# Designing a minibinder for pheromone-binding protein-related protein 4

The target was pheromone-binding protein-related protein 4 from Blattoidea.

Target sequence: MLISAFPHFIIFVFAARVHAYDSTLNDVRIQCNETFPISYEYDVHLMNFGSFPDESDQTSMCFIHCVMDKTGMMDTEGTFHKNTVVEKLQGFPNDTEIPDLEEIVEHCVTETDQEELCERAYGFGKCLMIEEIQRHGEAQEEE

Starting binder sequence: MSRREEEMREIMEEAREVMKEMMAEQGIEIPPGLSPEELDEVLQEFYPYIPLEVLGRLRRRLKR

Co-folded model of the target and the binder:
Amino acid sequence: MLISAFPHFIIFVFAARVHAYDSTLNDVRIQCNETFPISYEYDVHLMNFGSFPDESDQTSMCFIHCVMDKTGMMDTEGTFHKNTVVEKLQGFPNDTEIPDLEEIVEHCVTETDQEELCERAYGFGKCLMIEEIQRHGEAQEEE
Amino acid sequence: MSRREEEMREIMEEAREVMKEMMAEQGIEIPPGLSPEELDEVLQEFYPYIPLEVLGRLRRRLKR
């Protein structure tokens, strides 16, 4: 494994005072990828289109569920914990504050109706991404 | 080929270049001369260990 956290150490120096506790998400992603491998193409597709390229890929949906479960964003009954979701997603270093994140989370909690936990976690994540893209990706052209 | 698939191909080309740049900034040199397929294999091995903070930069670069 060619992992080097060393170069990111420099970026960490500038962000350490604000984001030390966000390392939990990075650790959880590593753990969940061991059980539910996800390709970086899926992340790129999600970032740009709000969804996975293959929406029948249960393994990738279960990766999302694993992350939400281990961070407390979703409980074992499939209930989303709004305050935890906002807390975990708002705390990135160097990131522009996500305006209206609380409104987006509230909307997506009400819109998510899947019962199977992996599909439910993915549906919630998809809703979040599509809302963020629609509200902020398009708003970037306000000039 | 659909319009979405063509867009994704272009996005992946940009993603590879941005990832190489970010890794080079971190002192991680990827050997030159790799085919796109070989480069993807290397990047996939790094991907699980890339902090979300760095992935956020990738997203902002791709959305330009």

The structures and binding effects described here were predicted rather than measured, so experiments could tell a different story.

Round 1. I11L+Q44H gave a poorer predicted binder than the starting design, which remained the parent sequence. Leucine at binder position 11 touched target N48 and F49, just as isoleucine had. In helix 2, however, Q44 had hydrogen-bonded to the backbone of target I38 and Y40, whereas histidine only rested against target S39. Those lost bonds looked like the likelier cause, though this round alone could not separate the mutations.

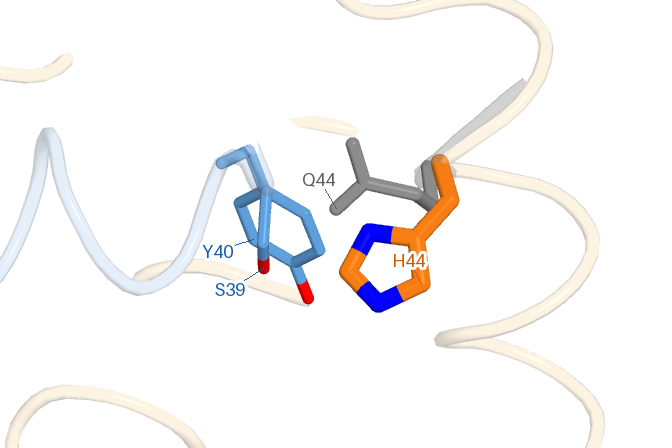
Q44H near target S39 and Y40, with the old binder laid onto the new pose, the old side chain in gray, the new one in orange and target residues in blue. Dashes in these pictures mark polar contacts in a single prediction; the discussion ignores those that don't recur across predictions.

Round 2. Q26T, in the binder's helix 1, was expected to hurt binding. The glutamine had no consistent partner on the target. Threonine met target F14, and binder P31 picked up target I3. These added contacts did not explain the decline, but they showed that touching more of the target need not improve a design.

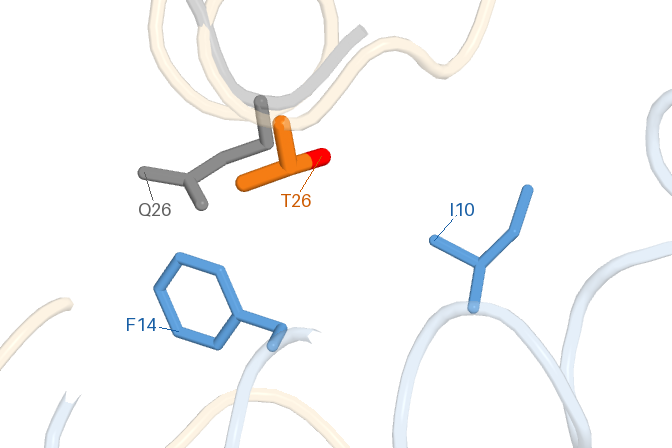
Q26T beside target I10 and F14, with the old binder laid onto the new pose.

Round 3. With I11M+Y49F, the design became a far poorer predicted binder. Methionine kept the contacts with target N48 and F49 and added target V44. At binder position 49 in helix 2, phenylalanine still touched target I30 and also reached target I11, F14 and A15. Removing tyrosine's hydroxyl would ordinarily suit such nonpolar neighbors, so the contacts offered no clear reason for the drop, and neither mutation could be singled out.

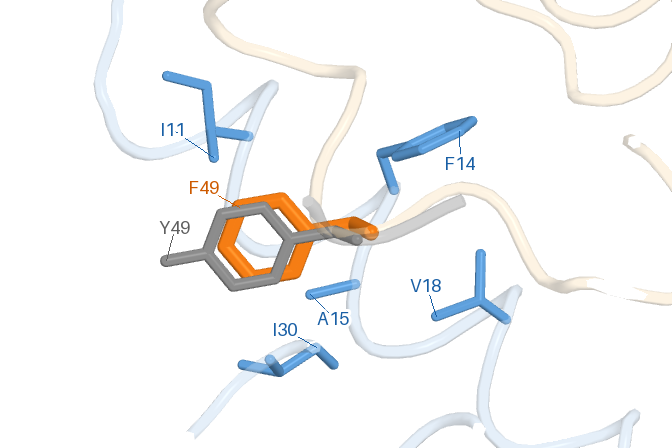
Y49F among target I11, F14, A15, V18 and I30, with the old binder overlaid on the new pose.

Round 4. Q44H, this time alone, was expected to hurt. The binder again lost its hydrogen bonds to the backbone of target I38 and Y40, and the histidine touched only target S39. The mutation was therefore enough to cause a setback without I11L. Glutamine carries both a hydrogen-bond donor and an acceptor on a flexible arm, and a rigid ring probably could not meet this stretch of backbone at the same angles.

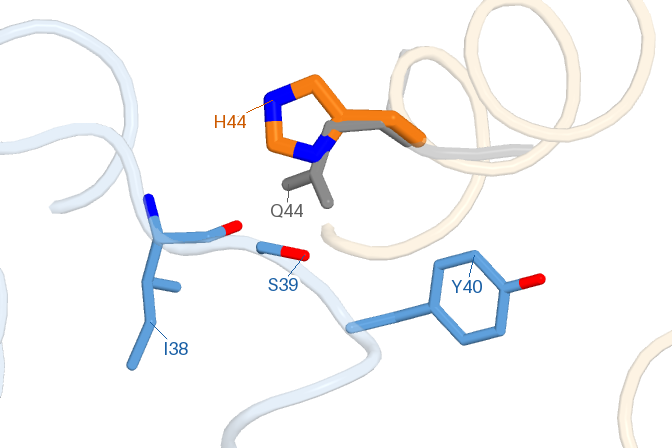
Q44H with target I38, S39 and Y40, the old binder superimposed on the new pose.

Round 5. M8S, in helix 1, produced a poorer predicted binder. Methionine had stretched across target E41, V44, H45 and F49, while serine offered only a hydrogen bond to H45. Binder A15 gained a contact with target V44. Apparently neither addition made up for removing a long nonpolar side chain from this partly hydrophobic patch.

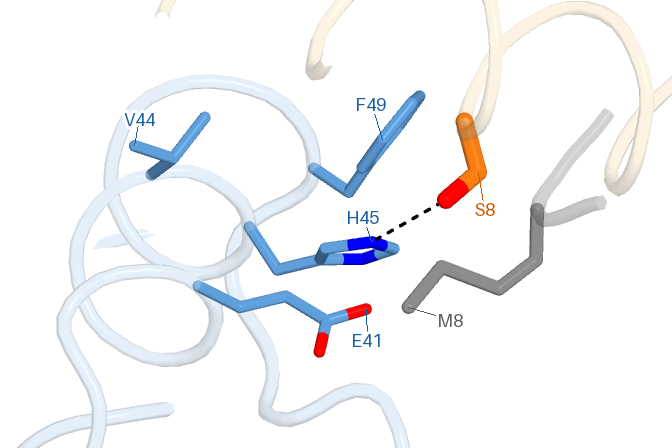
M8S facing target E41, V44, H45 and F49.

Round 6. Y47R+E53I was expected to hurt binding badly. In the parent sequence, Y47 in helix 2 lay against target Y40 and D43 and hydrogen-bonded to D43, while E53 in helix 3 hydrogen-bonded to target N26 and touched target P93. The variant could not be placed reliably on the target, leaving its contacts unknown. Losing the aromatic ring, the acidic group or both might have been responsible.

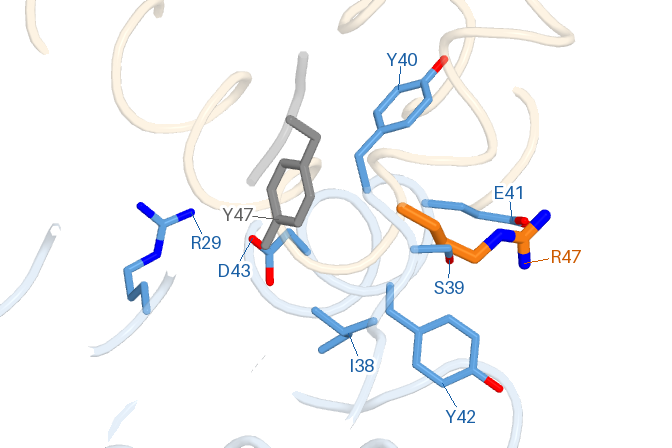
Y47R near target R29 and I38 through D43, with the variant laid onto the earlier design's pose.

Round 7. P48E, in helix 2, made a better predicted binder and was carried forward in the new parent sequence. Proline had simply touched target N33, and glutamate kept that contact while adding a hydrogen bond. The pose also shifted: binder P51 met target N26, and binder L55 met target D43 and M47. In exchange, binder L43 left target Y40, and the backbone bond from binder I50 to target R29 disappeared. The benefit could have come from the new bond, the new seating or the removal of a proline that constrained the helix.

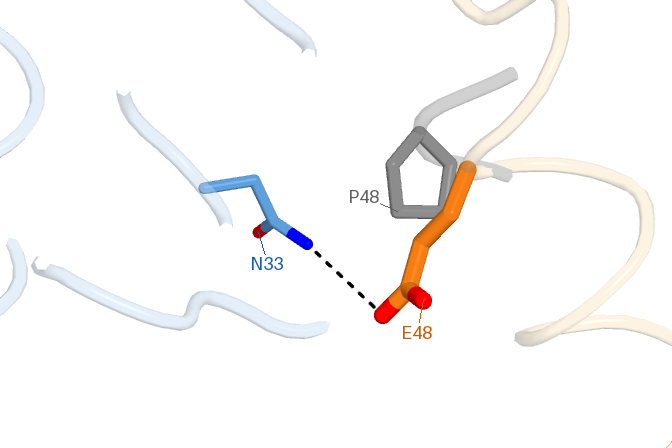
P48E next to target N33, with the old binder laid onto the new pose.

Round 8. L52A, in helix 3, left predicted binding about the same and was not kept. Leucine had contacted target L25, N26 and F92, with a backbone hydrogen bond to N26. Alanine retained only F92, and binder Q44 also lost its bond to the backbone of target I38. The contacts did not explain this tolerance, which suggested that the well-connected leucine mattered less than it appeared to.

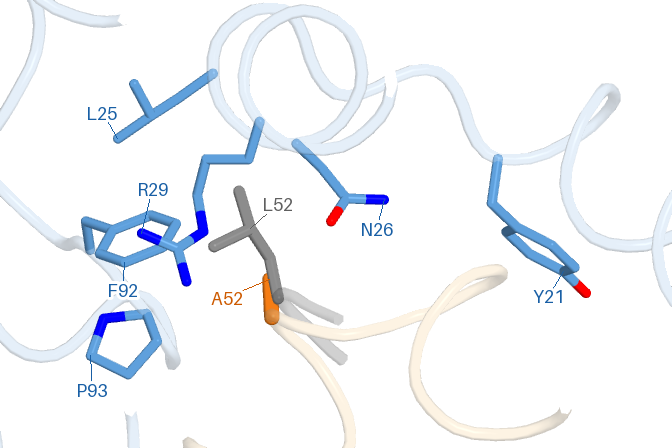
L52A among target Y21, L25, N26, R29, F92 and P93.

Round 9. G56Q was expected neither to help nor to hurt, and the parent sequence stood. The glycine in helix 3 had only grazed target P93 and N94. Glutamine reached target F92 and N94, and in a shifted pose binder I50 met target F14. There seemed to be room for a larger side chain beside this target loop, but little reward for supplying one.

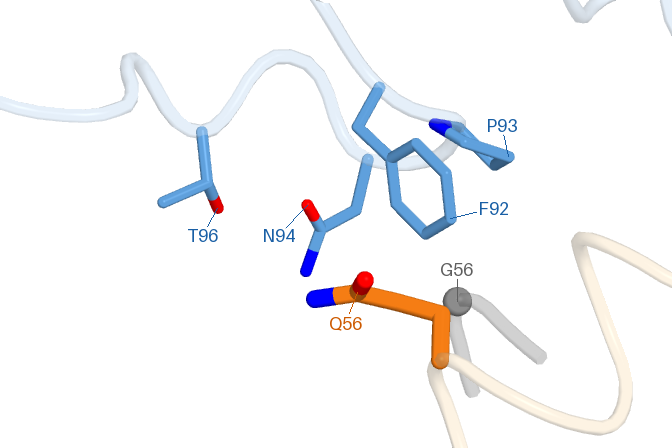
G56Q beside target F92, P93, N94 and T96.

Round 10. A much poorer predicted binder came from M23K+E45T. Binder M23 in helix 1 and E45 in helix 2 had both leaned on target F9, and the variant had no trustworthy bound arrangement to compare. A charged lysine and a shorter, branched threonine might have suited that aromatic ring less well, or disturbed the binder's own helices. Their separate effects were unresolved.

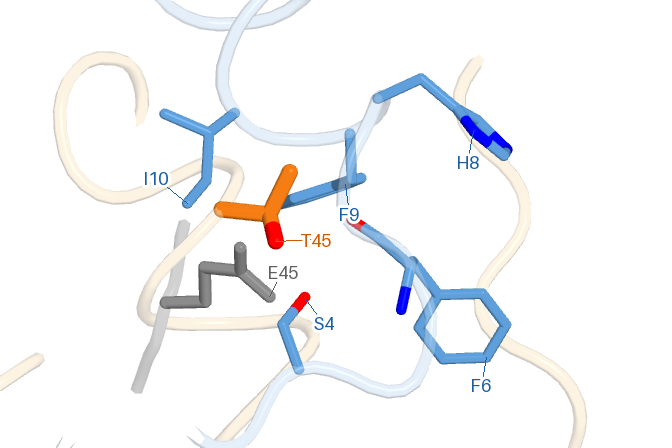
E45T near target S4, F6, H8, F9 and I10, with the variant laid onto the earlier design's pose.

Round 11. E53F was expected to hurt severely. In the current parent sequence, this helix 3 glutamate touched target Y21. With phenylalanine, the binder's position on the target became uncertain, as it had when isoleucine occupied the site in round 6. Here the mutation stood alone, suggesting that position 53 poorly tolerated a bulky hydrophobic group in place of its charge.

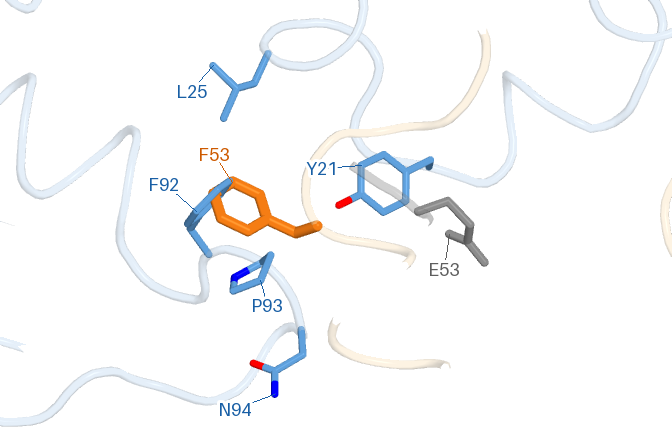
E53F near target Y21, L25, F92, P93 and N94, with the variant overlaid on the earlier design's pose.

Round 12. Reversing the same charge with E53R gave a poorer predicted binder. Arginine traded the contact with target Y21 for a salt bridge to target D95, and the pose moved. Some contacts appeared, including binder Y47 with target R29, but binder E48 lost its hydrogen bond to target N33, and binder Q44 and P51 stopped nestling against target Y40 and N26, respectively. The salt bridge may have come at the cost of a better fit elsewhere.

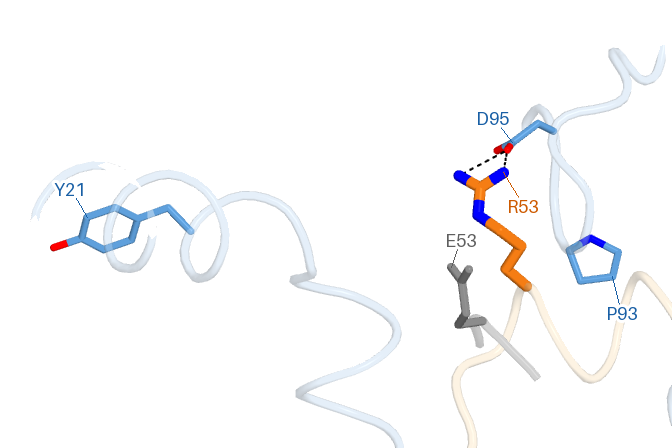
E53R with target Y21, P93 and D95.

Round 13. E45K+E48P, which restored the original proline in helix 2, was expected to hurt. Lysine lost the contact that binder E45 had made with target F9, and proline touched target N33 without a hydrogen bond. The pose shifted, separating binder P51 from target N26 and binder L55 from target D43. This partial reversal of round 7 pointed toward the proline, although the lysine could also have contributed.

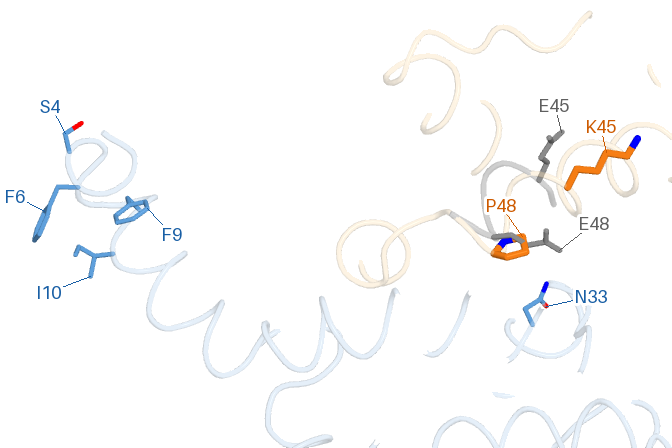
E48P and E45K with target S4, F6, F9, I10 and N33.

Round 14. E48V+I50H was expected to help, and the variant became the parent sequence. Valine stayed against target N33 but gave up glutamate's hydrogen bond. In the binder loop between helices 2 and 3, I50 had contacted target V18, whereas histidine merely brushed target N26. These contacts did not account for the gain, and neither mutation could take sole credit. The result did hint that removing proline had mattered more in round 7 than bonding to target N33.

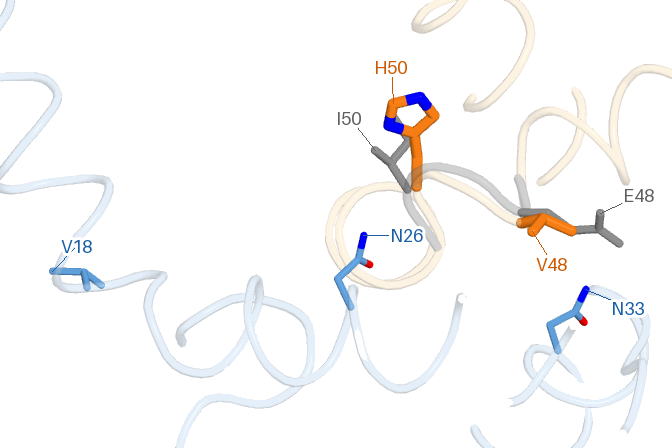
E48V and I50H with target V18, N26 and N33.

Round 15. L52F made little difference to predicted binding and was not adopted. Phenylalanine occupied the same patch as leucine, formed by target L25, N26, R29 and F92. Nearby, binder L55 exchanged target P93 for V44, and binder V48 and P51 lost target N33 and R29, respectively. Together with the alanine in round 8, this suggested that side-chain size mattered little at position 52.

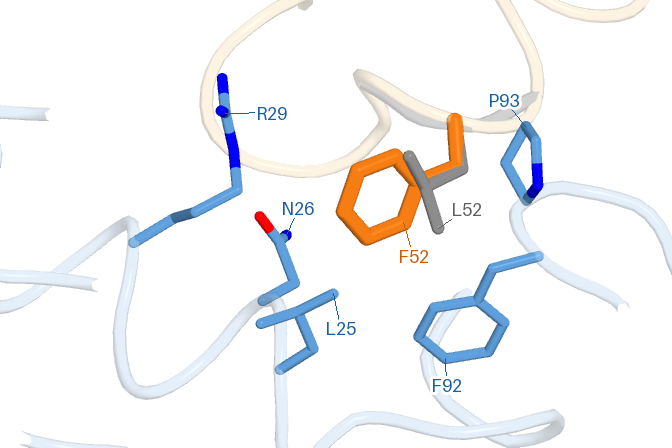
L52F among target L25, N26, R29, F92 and P93, with the old binder laid onto the new pose.

Round 16. M8F+L52F was neither a better nor a poorer predicted binder, so the parent sequence stayed. At binder position 8, phenylalanine kept target H45 and F49 and touched E41 instead of V44. At position 52, the ring added target P93 to leucine's partners, while binder R59 lost that contact. Unlike serine in round 5, a large nonpolar residue at position 8 seemed able to stand in for methionine, at least in this pairing.

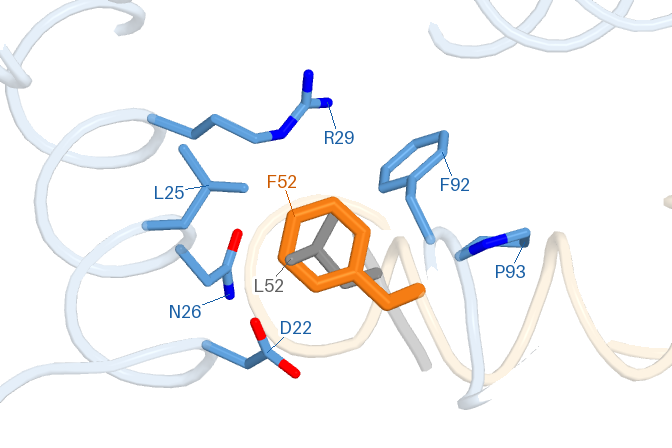
L52F with target D22, L25, N26, R29, F92 and P93.

Round 17. Predicted binding was essentially unchanged by I11F+Y49F, and the pair was not retained. Binder F11 touched target N48 and F49 as isoleucine had. The phenylalanine at binder position 49 kept target I30 but lacked the parent sequence's backbone hydrogen bond to target N26. Y49F was thus not always accompanied by a penalty, and the large drop in round 3 may have depended on I11M or on the earlier parent sequence.

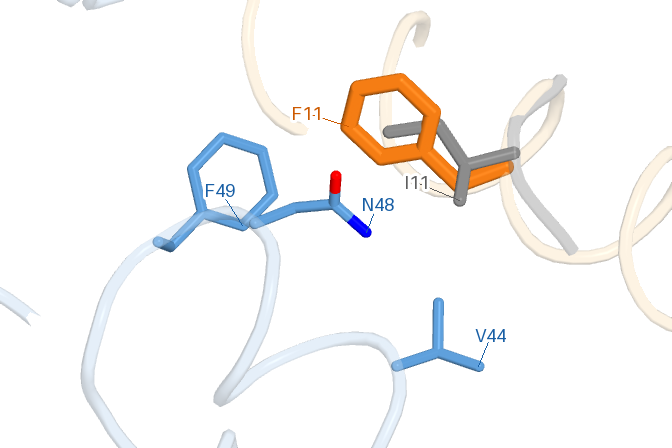
I11F beside target V44, N48 and F49.

Round 18. L58W, in helix 3, yielded a poorer predicted binder. Tryptophan kept leucine's contacts with target V44 and M47 and extended to target N48. However, binder M8 lost target V44, and binder R59 lost target M47. The large ring probably crowded a surface shared by helices 1 and 3 of the binder.

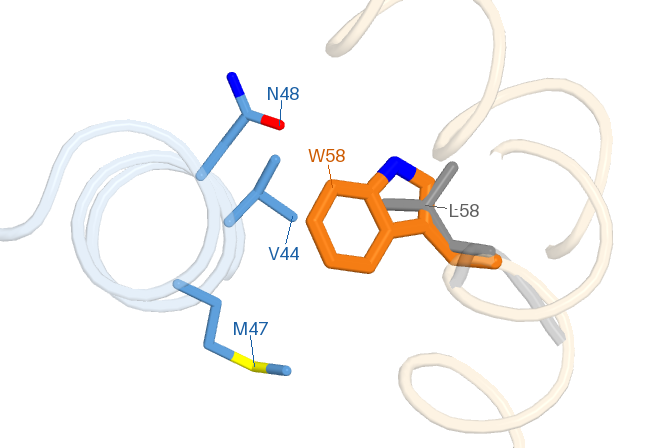
L58W against target V44, M47 and N48.

The best design was the parent sequence established in round 14. It differed from the start by P48V+I50H and was a far better predicted binder, with a confidently modelled interface.

Final binder sequence: MSRREEEMREIMEEAREVMKEMMAEQGIEIPPGLSPEELDEVLQEFYVYHPLEVLGRLRRRLKR

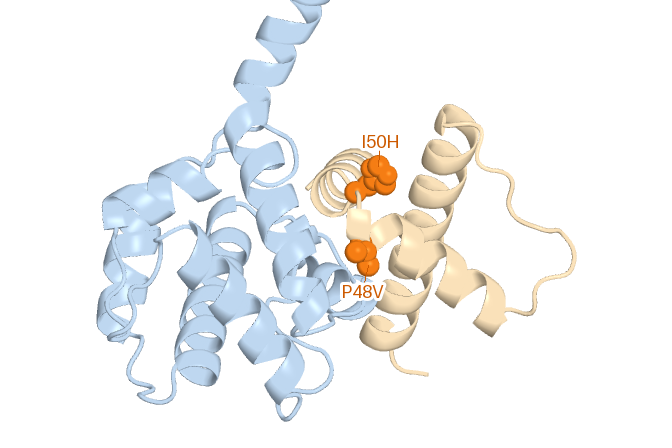
The whole final complex, with the target in pale blue, the binder in pale orange and the side chains that differ from the start as orange spheres.

Overall, the predictions favored nonpolar coverage of the target surface around Y40, V44, M47 and F49. Binder M8, I11, M12 and M19 supplied it from helix 1, and L55 and L58 from helix 3. Position 8 appeared to need a large hydrophobic side chain, while position 58 did better with leucine than with tryptophan. Helix 2 supplied hydrogen bonds, from D40 to target Y40, from Q44 to the backbone of target I38 and Y40, and from Y47 to target R29 and D43. Among these polar residues, only Q44 was tested alone, and its flexible amide was preferred to histidine.

Near target N33 and N26, the predictions favored replacing the binder's proline at 48, with the best result from valine paired with histidine at 50. They also favored keeping glutamate at 53, while positions 52 and 56 tolerated the changes tried. The clearest things to avoid were serine at 8, threonine at 26, histidine at 44, phenylalanine or arginine at 53, and extra bulk at 58, even where the new side chain made an appealing contact of its own.